User: The target is a DNA-binding protein from Enterobacterales.

Target sequence: MSEVMMMIVSPGKWVSEEQLIALKGIKKGTLKKAREKSFLEGKEYKHVSFDGQPWDNSPCFYNLDEIDRWIERQASAKPRRQFA

Starting minibinder sequence: SPAESRAALRRLERAHAAFMRFMSDVLRENLEEAERQSPEAGRLQRKSNRPLERMMRDARRYVERMRRAVAAQ

The predicted pose of the binder on its target:
Amino acid sequence: MSEVMMMIVSPGKWVSEEQLIALKGIKKGTLKKAREKSFLEGKEYKHVSFDGQPWDNSPCFYNLDEIDRWIERQASAKPRRQFA
Amino acid sequence: SPAESRAALRRLERAHAAFMRFMSDVLRENLEEAERQSPEAGRLQRKSNRPLERMMRDARRYVERMRRAVAAQ
């Protein structure tokens, strides 16, 4: 049994939010919405803090492989629909 | 109580150790990758790491302060 289970995250490379934005061109607001709607903490992203009790403004890291998979799953862009 | 304070300190120390392991590994791995790409990428990554390294140092100081406070009660 592990006493430090609170840092269990997906394997692979983790990058800071600033580095992810620089590498992929994804805007900060898009990442915030993805965290709210699509991502699972511990899988695509993880907030961390020194006391193991992170807040939503604690440093946020992203799993680069999982982000790439999320990008690959995006549907093809469609034109905006016009009404009338 | 002193026993509750000691237990809380042990929990803080374990969480802090896990935090330091994660942060150290991530910052080191990211820097090594950037340096493999180019010297310029390495310089930019070191700059990006600085605020996080400060946070790690501040966290270490905080935990040490708590350790001393518990020992002094």
């Amino acid at each position: 049994m592990s006493e430090v289970m609170m840092m269990i995250v997906s394997p692979g490379k983790w990058v800071s939010e600033e580095q992810l934005i620089a590498l992929k061109g994804i805007k900060k607001g898009t990442l915030k919405k993805a965290r709210e709607k699509s991502f699972l903490e511990g899988k695509e992203y993880k907030h961390v803090s020194f006391d193991g009790q992170p807040w939503d403004n604690s440093p946020c890291f992203y799993n680069l492989d999982e982000i790439d998979r999320w990008i690959e799953r995006q549907a093809s862009a469609k034109p905006r629909r016009q009404f009338a | 109580s002193p026993a509750e304070s000691r237990a809380a300190l042990r929990r803080l120390e374990r969480a802090h150790a896990a935090f330091m392991r994660f942060m150290s590994d991530v910052l080191r791995e990211n820097l090594e990758e950037a340096e493999r790409q180019s010297p310029e990428a390495g310089r930019l990554q070191r700059k990006s790491n600085r605020p996080l390294e400060r946070m790690m140092r501040d966290a270490r100081r905080y935990v040490e302060r708590m350790r001393r406070a518990v020992a002094a009660q």

Advisor: All structures and binding effects discussed here come from computation rather than measurement.

User: Could A15F together with M55L cost the binder some of its grip on the target?

Advisor: Yes, the predicted grip loosens greatly. In the starting design, our baseline, Ala15 on the binder's first helix rests against target Asp51, and Met55 on the second helix meets target Pro59. The variant has no reliable placement on the target. Phenylalanine may crowd a spot suited to alanine, or leucine may fit less well than flexible methionine, but their effects cannot be separated.

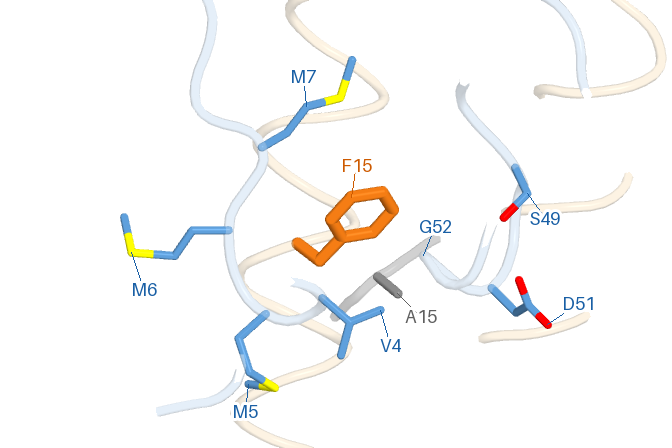
A15F near target Met7, Ser49 and Asp51, with the old side chain in gray, the new one in orange and target residues in blue. Dashes in these pictures mark polar contacts in a single prediction; a bond that most other predictions lack is treated as absent in the text.

User: Imagine a variant that differs from the baseline only by R21K. How would its affinity compare?

Advisor: Predicted affinity is roughly unchanged. Neither arginine nor lysine at this first-helix position keeps a lasting contact with the target, and the positive charge is preserved. The baseline keeps Arg21.

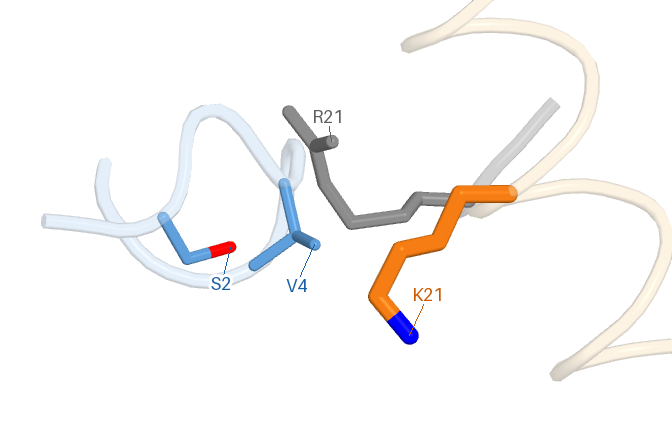
R21K shown with target Ser2 and Val4.

User: Would you expect R14D to destabilise the complex?

Advisor: No, its predicted stability stays about the same. Arg14 on the binder's first helix lies against target Glu3, while aspartate finds no regular partner. Even reversing the charge makes little difference, so that contact probably contributes little. The substitution is not kept.

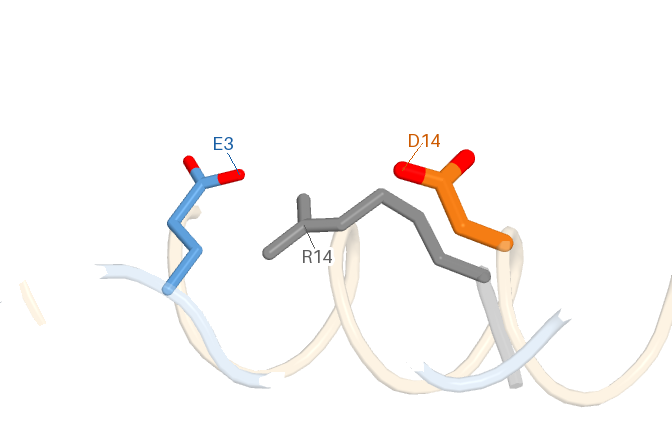
R14D shown with target Glu3.

User: Does F22S improve recognition of the target?

Advisor: No, predicted recognition is far worse. Phe22, on the binder's first helix, nestles against target Trp14, Val48 and Phe61. With serine, the binder has no dependable bound position. A small polar side chain presumably cannot cover this hydrophobic patch as the ring does, and Phe22 stays.

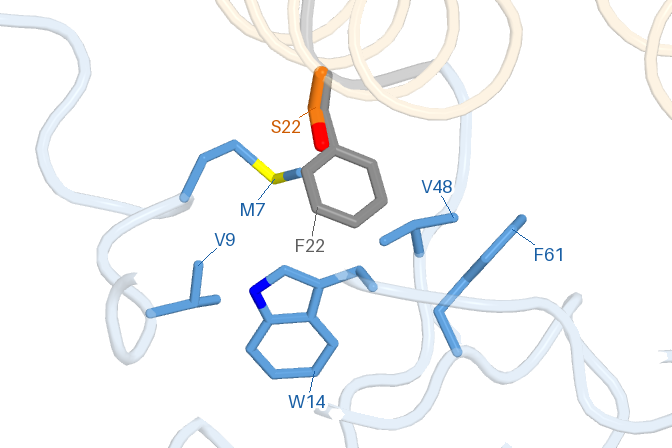
F22S, overlaid on the baseline's pose, with target Trp14, Val48 and Phe61.

User: Does L52V reduce binding?

Advisor: Yes, predicted binding falls sharply. Leu52 reaches from the binder's second helix to target Phe61, and with valine the bound arrangement becomes uncertain. Valine is also hydrophobic, but it is shorter and branches next to the backbone, so it may offer less reach and suit the helix less well. The baseline is unchanged.

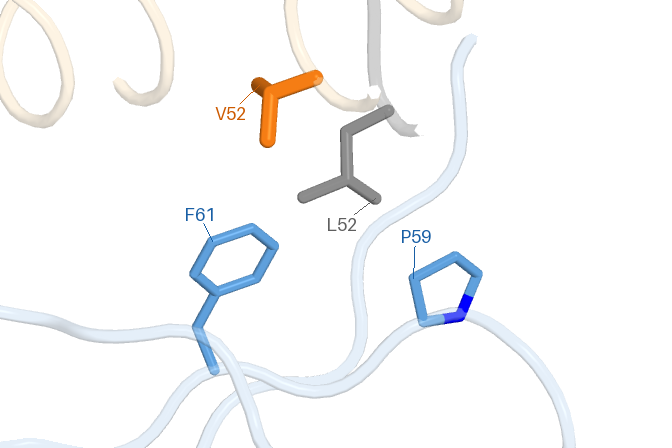
L52V shown with target Pro59 and Phe61.

User: What's F19V likely to do to binding?

Advisor: It is predicted to diminish it. Phe19 on the binder's first helix lies across target Val48, Ser49 and Phe50, part of a loop. The variant cannot be placed with confidence, but valine is plausibly too small to span that stretch. Phe19 is retained.

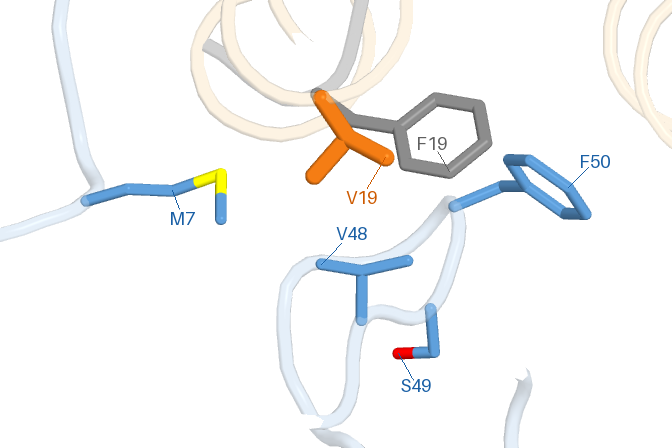
F19V shown with target Val48, Ser49 and Phe50.

User: Could L12I loosen the binder's grip?

Advisor: Yes, the modelled grip is much looser, so Leu12 stays. This first-helix leucine sits against target Phe50 and Asp51, whereas the isoleucine variant has no clear docking position. The two side chains are the same size and differ in where they branch, which suggests that shape matters here beyond hydrophobicity.

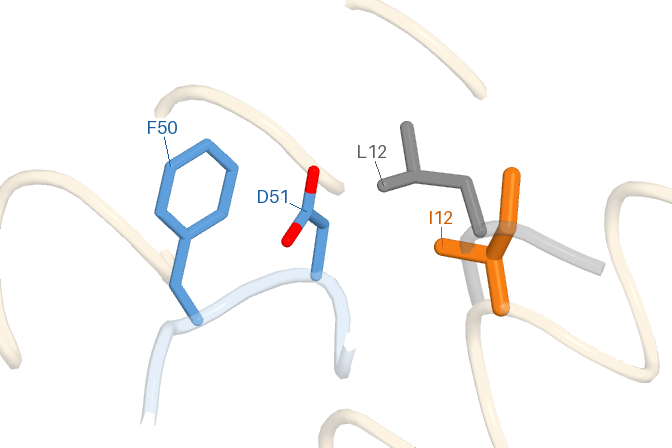
L12I shown with target Phe50 and Asp51.

User: Suppose the only change is A18F. How does affinity compare?

Advisor: Computed affinity is comparable. Ala18 on the binder's first helix only grazes target Met7, and phenylalanine makes fuller contact with it. Elsewhere, binder Asn30 comes against target Gln19, but binder Gln45 loses its hydrogen bond to that residue and binder Leu52 leaves target Phe61. These gains and losses may cancel, and the baseline keeps Ala18.

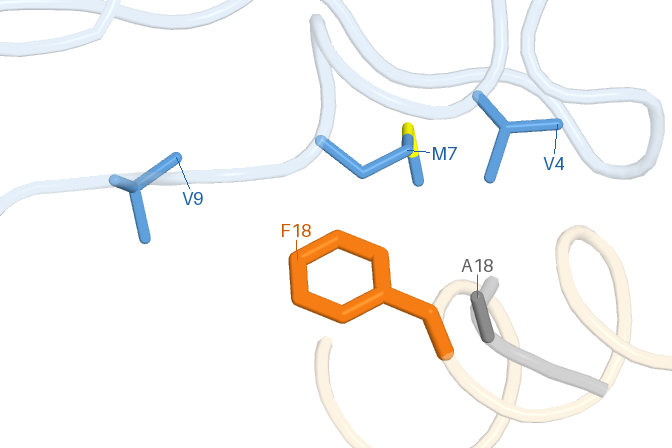
A18F shown with target Val4, Met7 and Val9.

User: Would you expect F19L with V63I to destabilise the complex?

Advisor: Yes, the complex is predicted to be strongly destabilised, with no trustworthy bound structure. Leucine replaces the binder ring that covers target Val48 to Phe50, while isoleucine enlarges second-helix Val63, which just brushes target Phe50. Given F19V, losing the ring is a plausible cause, though this pair does not isolate it. Neither substitution is adopted from this variant.

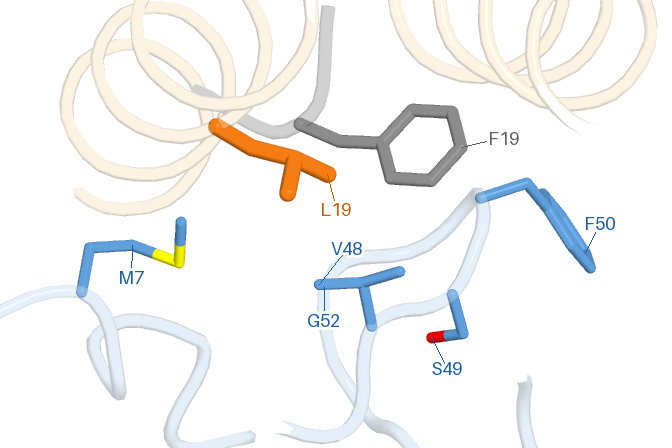
F19L shown with target Val48, Ser49 and Phe50.

User: Does A18L give better recognition?

Advisor: No, predicted recognition is essentially unaffected. Leucine settles against target Met6, where alanine only skims target Met7. Two larger hydrophobic residues now add contact here without benefit, perhaps because this loop near the target's N-terminus is mobile. The binder keeps Ala18.

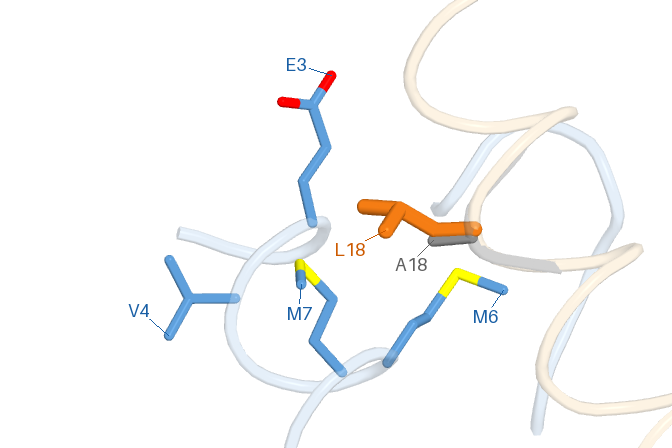
A18L shown with target Met6 and Met7.

User: Does M55Y reduce binding to the target?

Advisor: No, it increases predicted binding. Met55 on the binder's second helix contacts only target Pro59. Tyrosine keeps that contact, extends to target Ser49 and Phe50, and hydrogen-bonds to the backbone of that Phe50. Binder Asn30 also gains contact with target Gln19. A ring tipped with a hydroxyl seems well suited to a loop offering both nonpolar surface and exposed backbone. This variant becomes the baseline.

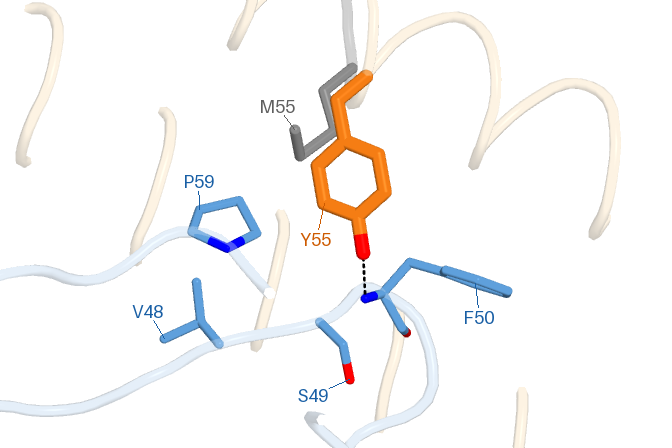
M55Y shown with target Ser49, Phe50 and Pro59.

User: What's L12P likely to do?

Advisor: It is expected to diminish binding severely. Binder Leu12 contacts target Phe50 and Asp51, but proline hardly reaches the former, and binder Tyr55 also stops packing against that phenylalanine. Proline lacks the backbone NH used in helical hydrogen bonds, so it may distort the first helix as well. Leu12 remains.

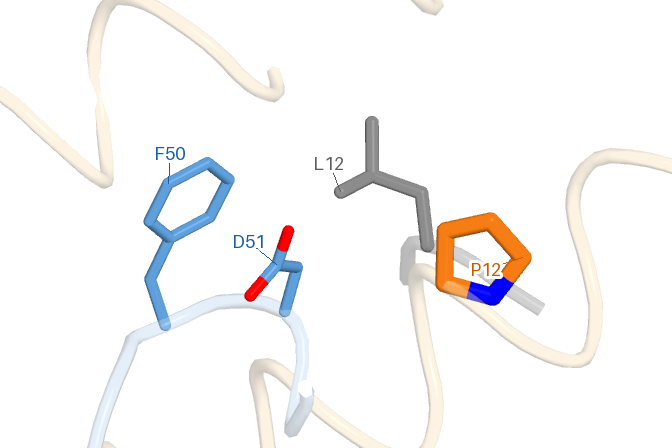
L12P shown with target Phe50 and Asp51.

User: Could Q45L cost the binder some grip?

Advisor: No, the predicted grip tightens. In this baseline, Gln45 on the binder's second helix leans on target Gln19. Leucine does the same, while binder Leu52 loses contact with target Phe61, so the contacts alone do not explain the gain. Leucine may favor the helix or cost less to bury than a polar amide. Q45L joins M55Y in the baseline.

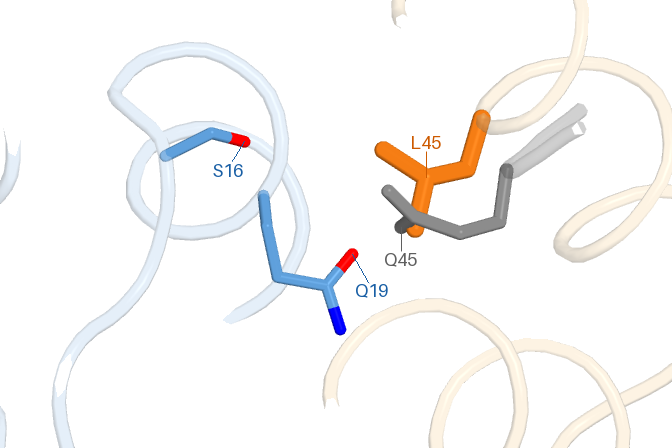
Q45L shown with target Ser16 and Gln19.

User: Imagine this baseline with just M23Q added. How would its affinity compare?

Advisor: Predicted affinity is far lower. Both side chains reach from the first helix to target Phe61, but glutamine brings a polar amide to that hydrophobic ring, probably a poor match. Binder Phe22 also loses target Trp14, and binder Asn30 loses its contact with target Val15 and its hydrogen bond to the target's Ser16 backbone. A new hydrogen bond from binder Asn49 to target Gln19 and contact between binder Val63 and target Phe50 evidently fail to compensate. The binder keeps Met23.

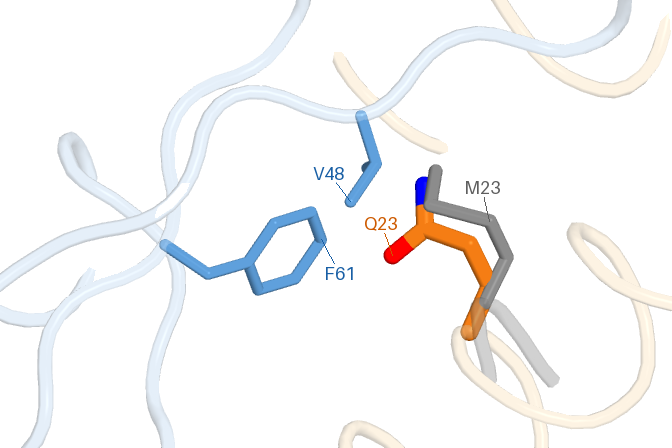
M23Q shown with target Val48 and Phe61.

User: Would you expect L12H plus M23W to destabilise the complex?

Advisor: Yes, a large destabilisation is predicted, and no convincing bound arrangement emerges. Histidine puts a polar ring where leucine meets target Phe50 and Asp51, and tryptophan adds rigid bulk where methionine meets target Phe61. Both binder positions are sensitive on their own, so either substitution could be responsible. Neither is kept.

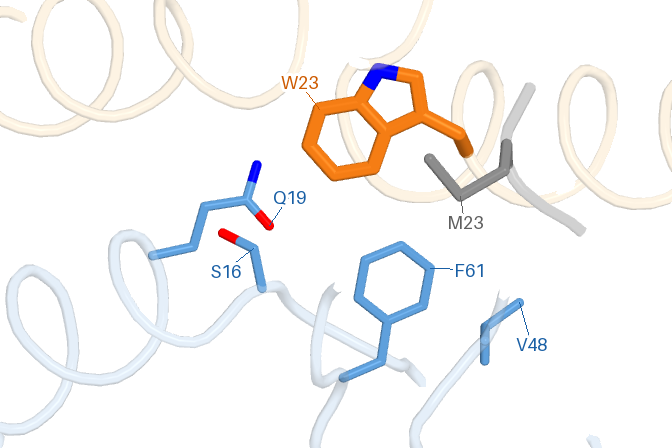
M23W shown with target Ser16, Gln19, Val48 and Phe61.

User: Does N30K improve recognition?

Advisor: No, modelled recognition worsens. Asn30 on the binder's first helix hydrogen-bonds to the backbone of target Trp14 and Ser16, and touches target Val15 and Gln19. Lysine loses those bonds and lies against target Val15 and Lys13, bringing positive charges together. The binder shifts: its Leu52 and Val63 gain target Phe61 and Phe50 respectively, while its Tyr55 loses target Ser49. Lost hydrogen bonds and repulsion probably explain the decline, and Asn30 stays.

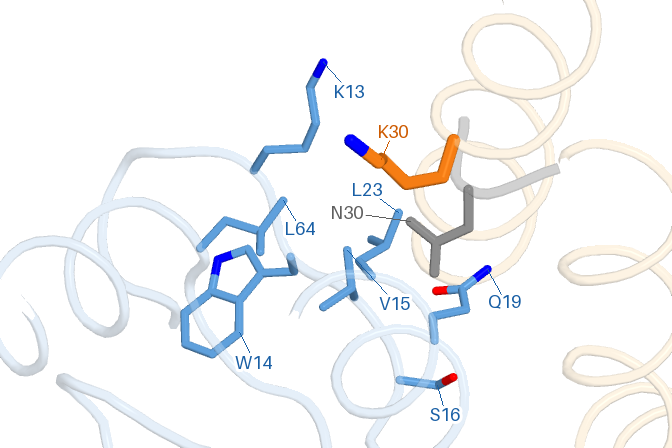
N30K shown with target Lys13, Trp14, Val15, Ser16 and Gln19.

User: Does L52Y combined with V63I reduce binding?

Advisor: No, predicted binding increases. In the baseline, binder Leu52 contacts only target Pro59. Tyrosine reaches target Ser16, Glu18, Pro59 and Phe61 and hydrogen-bonds to Glu18, apparently suiting a site where hydrophobic surface meets a polar rim. Further along the second helix, Ile63 rests against target Phe50, which valine scarcely reaches. Either or both may contribute, and both enter the baseline.

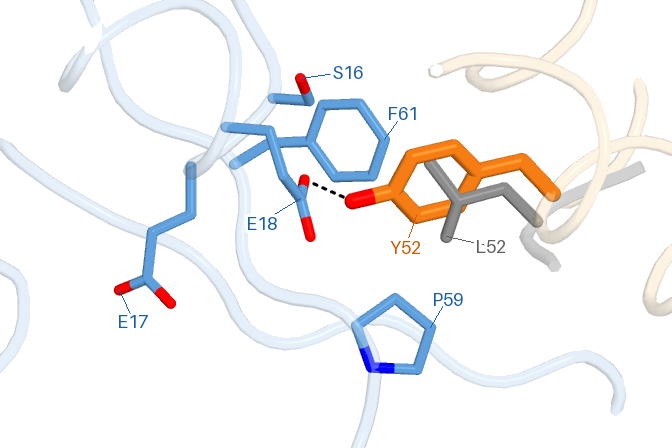
L52Y shown with target Ser16, Glu18, Pro59 and Phe61.

User: What's L12D likely to do to binding?

Advisor: The prediction is weaker binding. Aspartate holds neither of leucine's contacts with target Phe50 and Asp51, and binder Ile63 also loses target Phe50, although binder Asn30 gains a backbone hydrogen bond with target Gln19. A short, negative side chain probably fits poorly beside an aromatic ring and another aspartate. The baseline keeps Leu12.

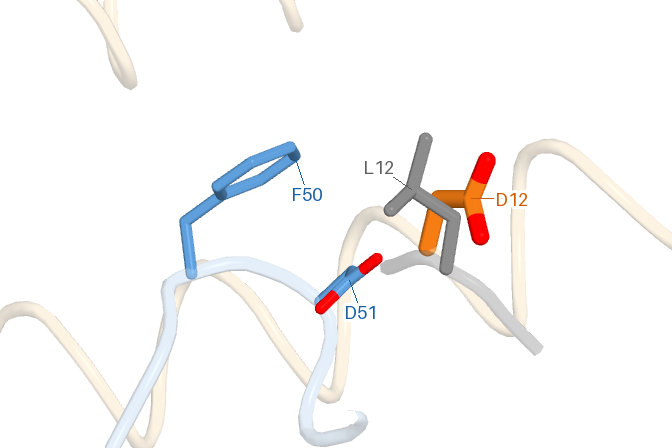
L12D shown with target Phe50 and Asp51.

User: Could Y52V cost the binder some of its grip?

Advisor: Yes, the computed grip loosens greatly. Valine only grazes target Ser16 and Glu18, giving up tyrosine's hydrogen bond and its contacts with target Pro59 and Phe61. Binder Asn30 gains a hydrogen bond to target Lys13, apparently too little to compensate. As with L52V, valine seems too short. Since it also fares worse than leucine, this does not settle how much of the paired gain comes from L52Y. Tyr52 stays.

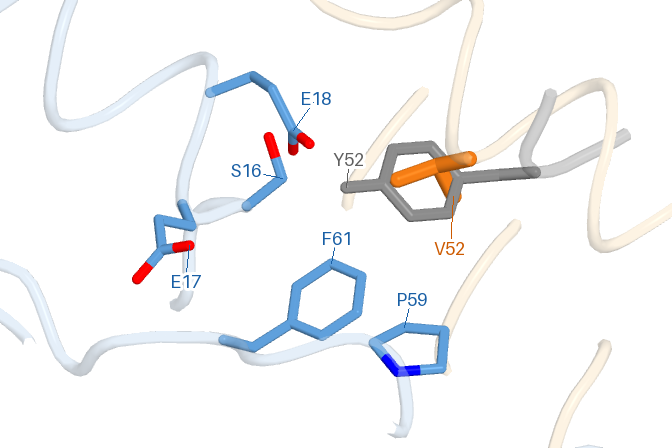
Y52V shown with target Ser16, Glu18, Pro59 and Phe61.

User: Which design ranks best overall?

Advisor: The baseline carrying Q45L, L52Y, M55Y and V63I. It is predicted to bind far better than the starting design, and its interface is modelled with confidence.

Its sequence: SPAESRAALRRLERAHAAFMRFMSDVLRENLEEAERQSPEAGRLLRKSNRPYERYMRDARRYIERMRRAVAAQ

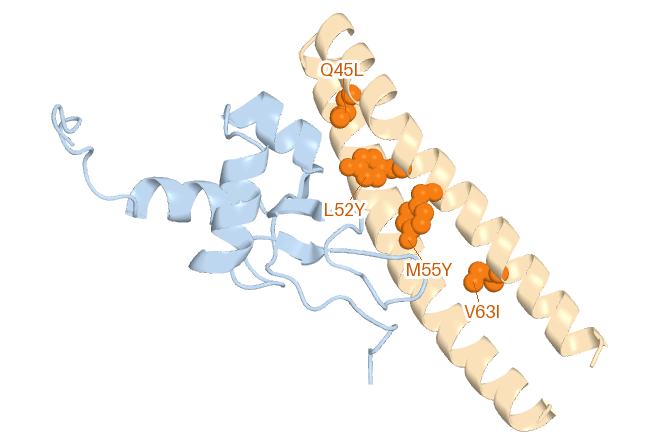
The whole final complex, with the target in pale blue, the binder in pale orange and side chains that differ from the start as orange spheres.

User: What does this target want from a binder?

Advisor: The predictions favor well-fitted hydrophobic cover over two areas. The target's loop from Val48 to Asp51 is met by binder Leu12, Ala15 and Phe19, with binder Ala59, Tyr62 and Ile63 around target Phe50 and a backbone hydrogen bond from binder His16. The target's Trp14 and Phe61 patch takes an aromatic ring at binder position 22 and nonpolar side chains at 23 and 26.

At the edges, they favor tyrosines at binder positions 52 and 55, which combine packing with hydrogen bonds to target Glu18 and the target's Phe50 backbone. They also favor binder Asn30 for bonding to the target's backbone, and binder Leu45 beside target Gln19. Binder Glu33 forms a modelled salt bridge with target Lys13, though no variant tests it.

The substitutions tried at binder positions 14, 18 and 21 make little predicted difference. What the predictions disfavor in the binder is shrinking residues 19, 22 or 52, putting a polar amide at 23, placing a positive charge at 30, or exchanging Leu12, even for isoleucine.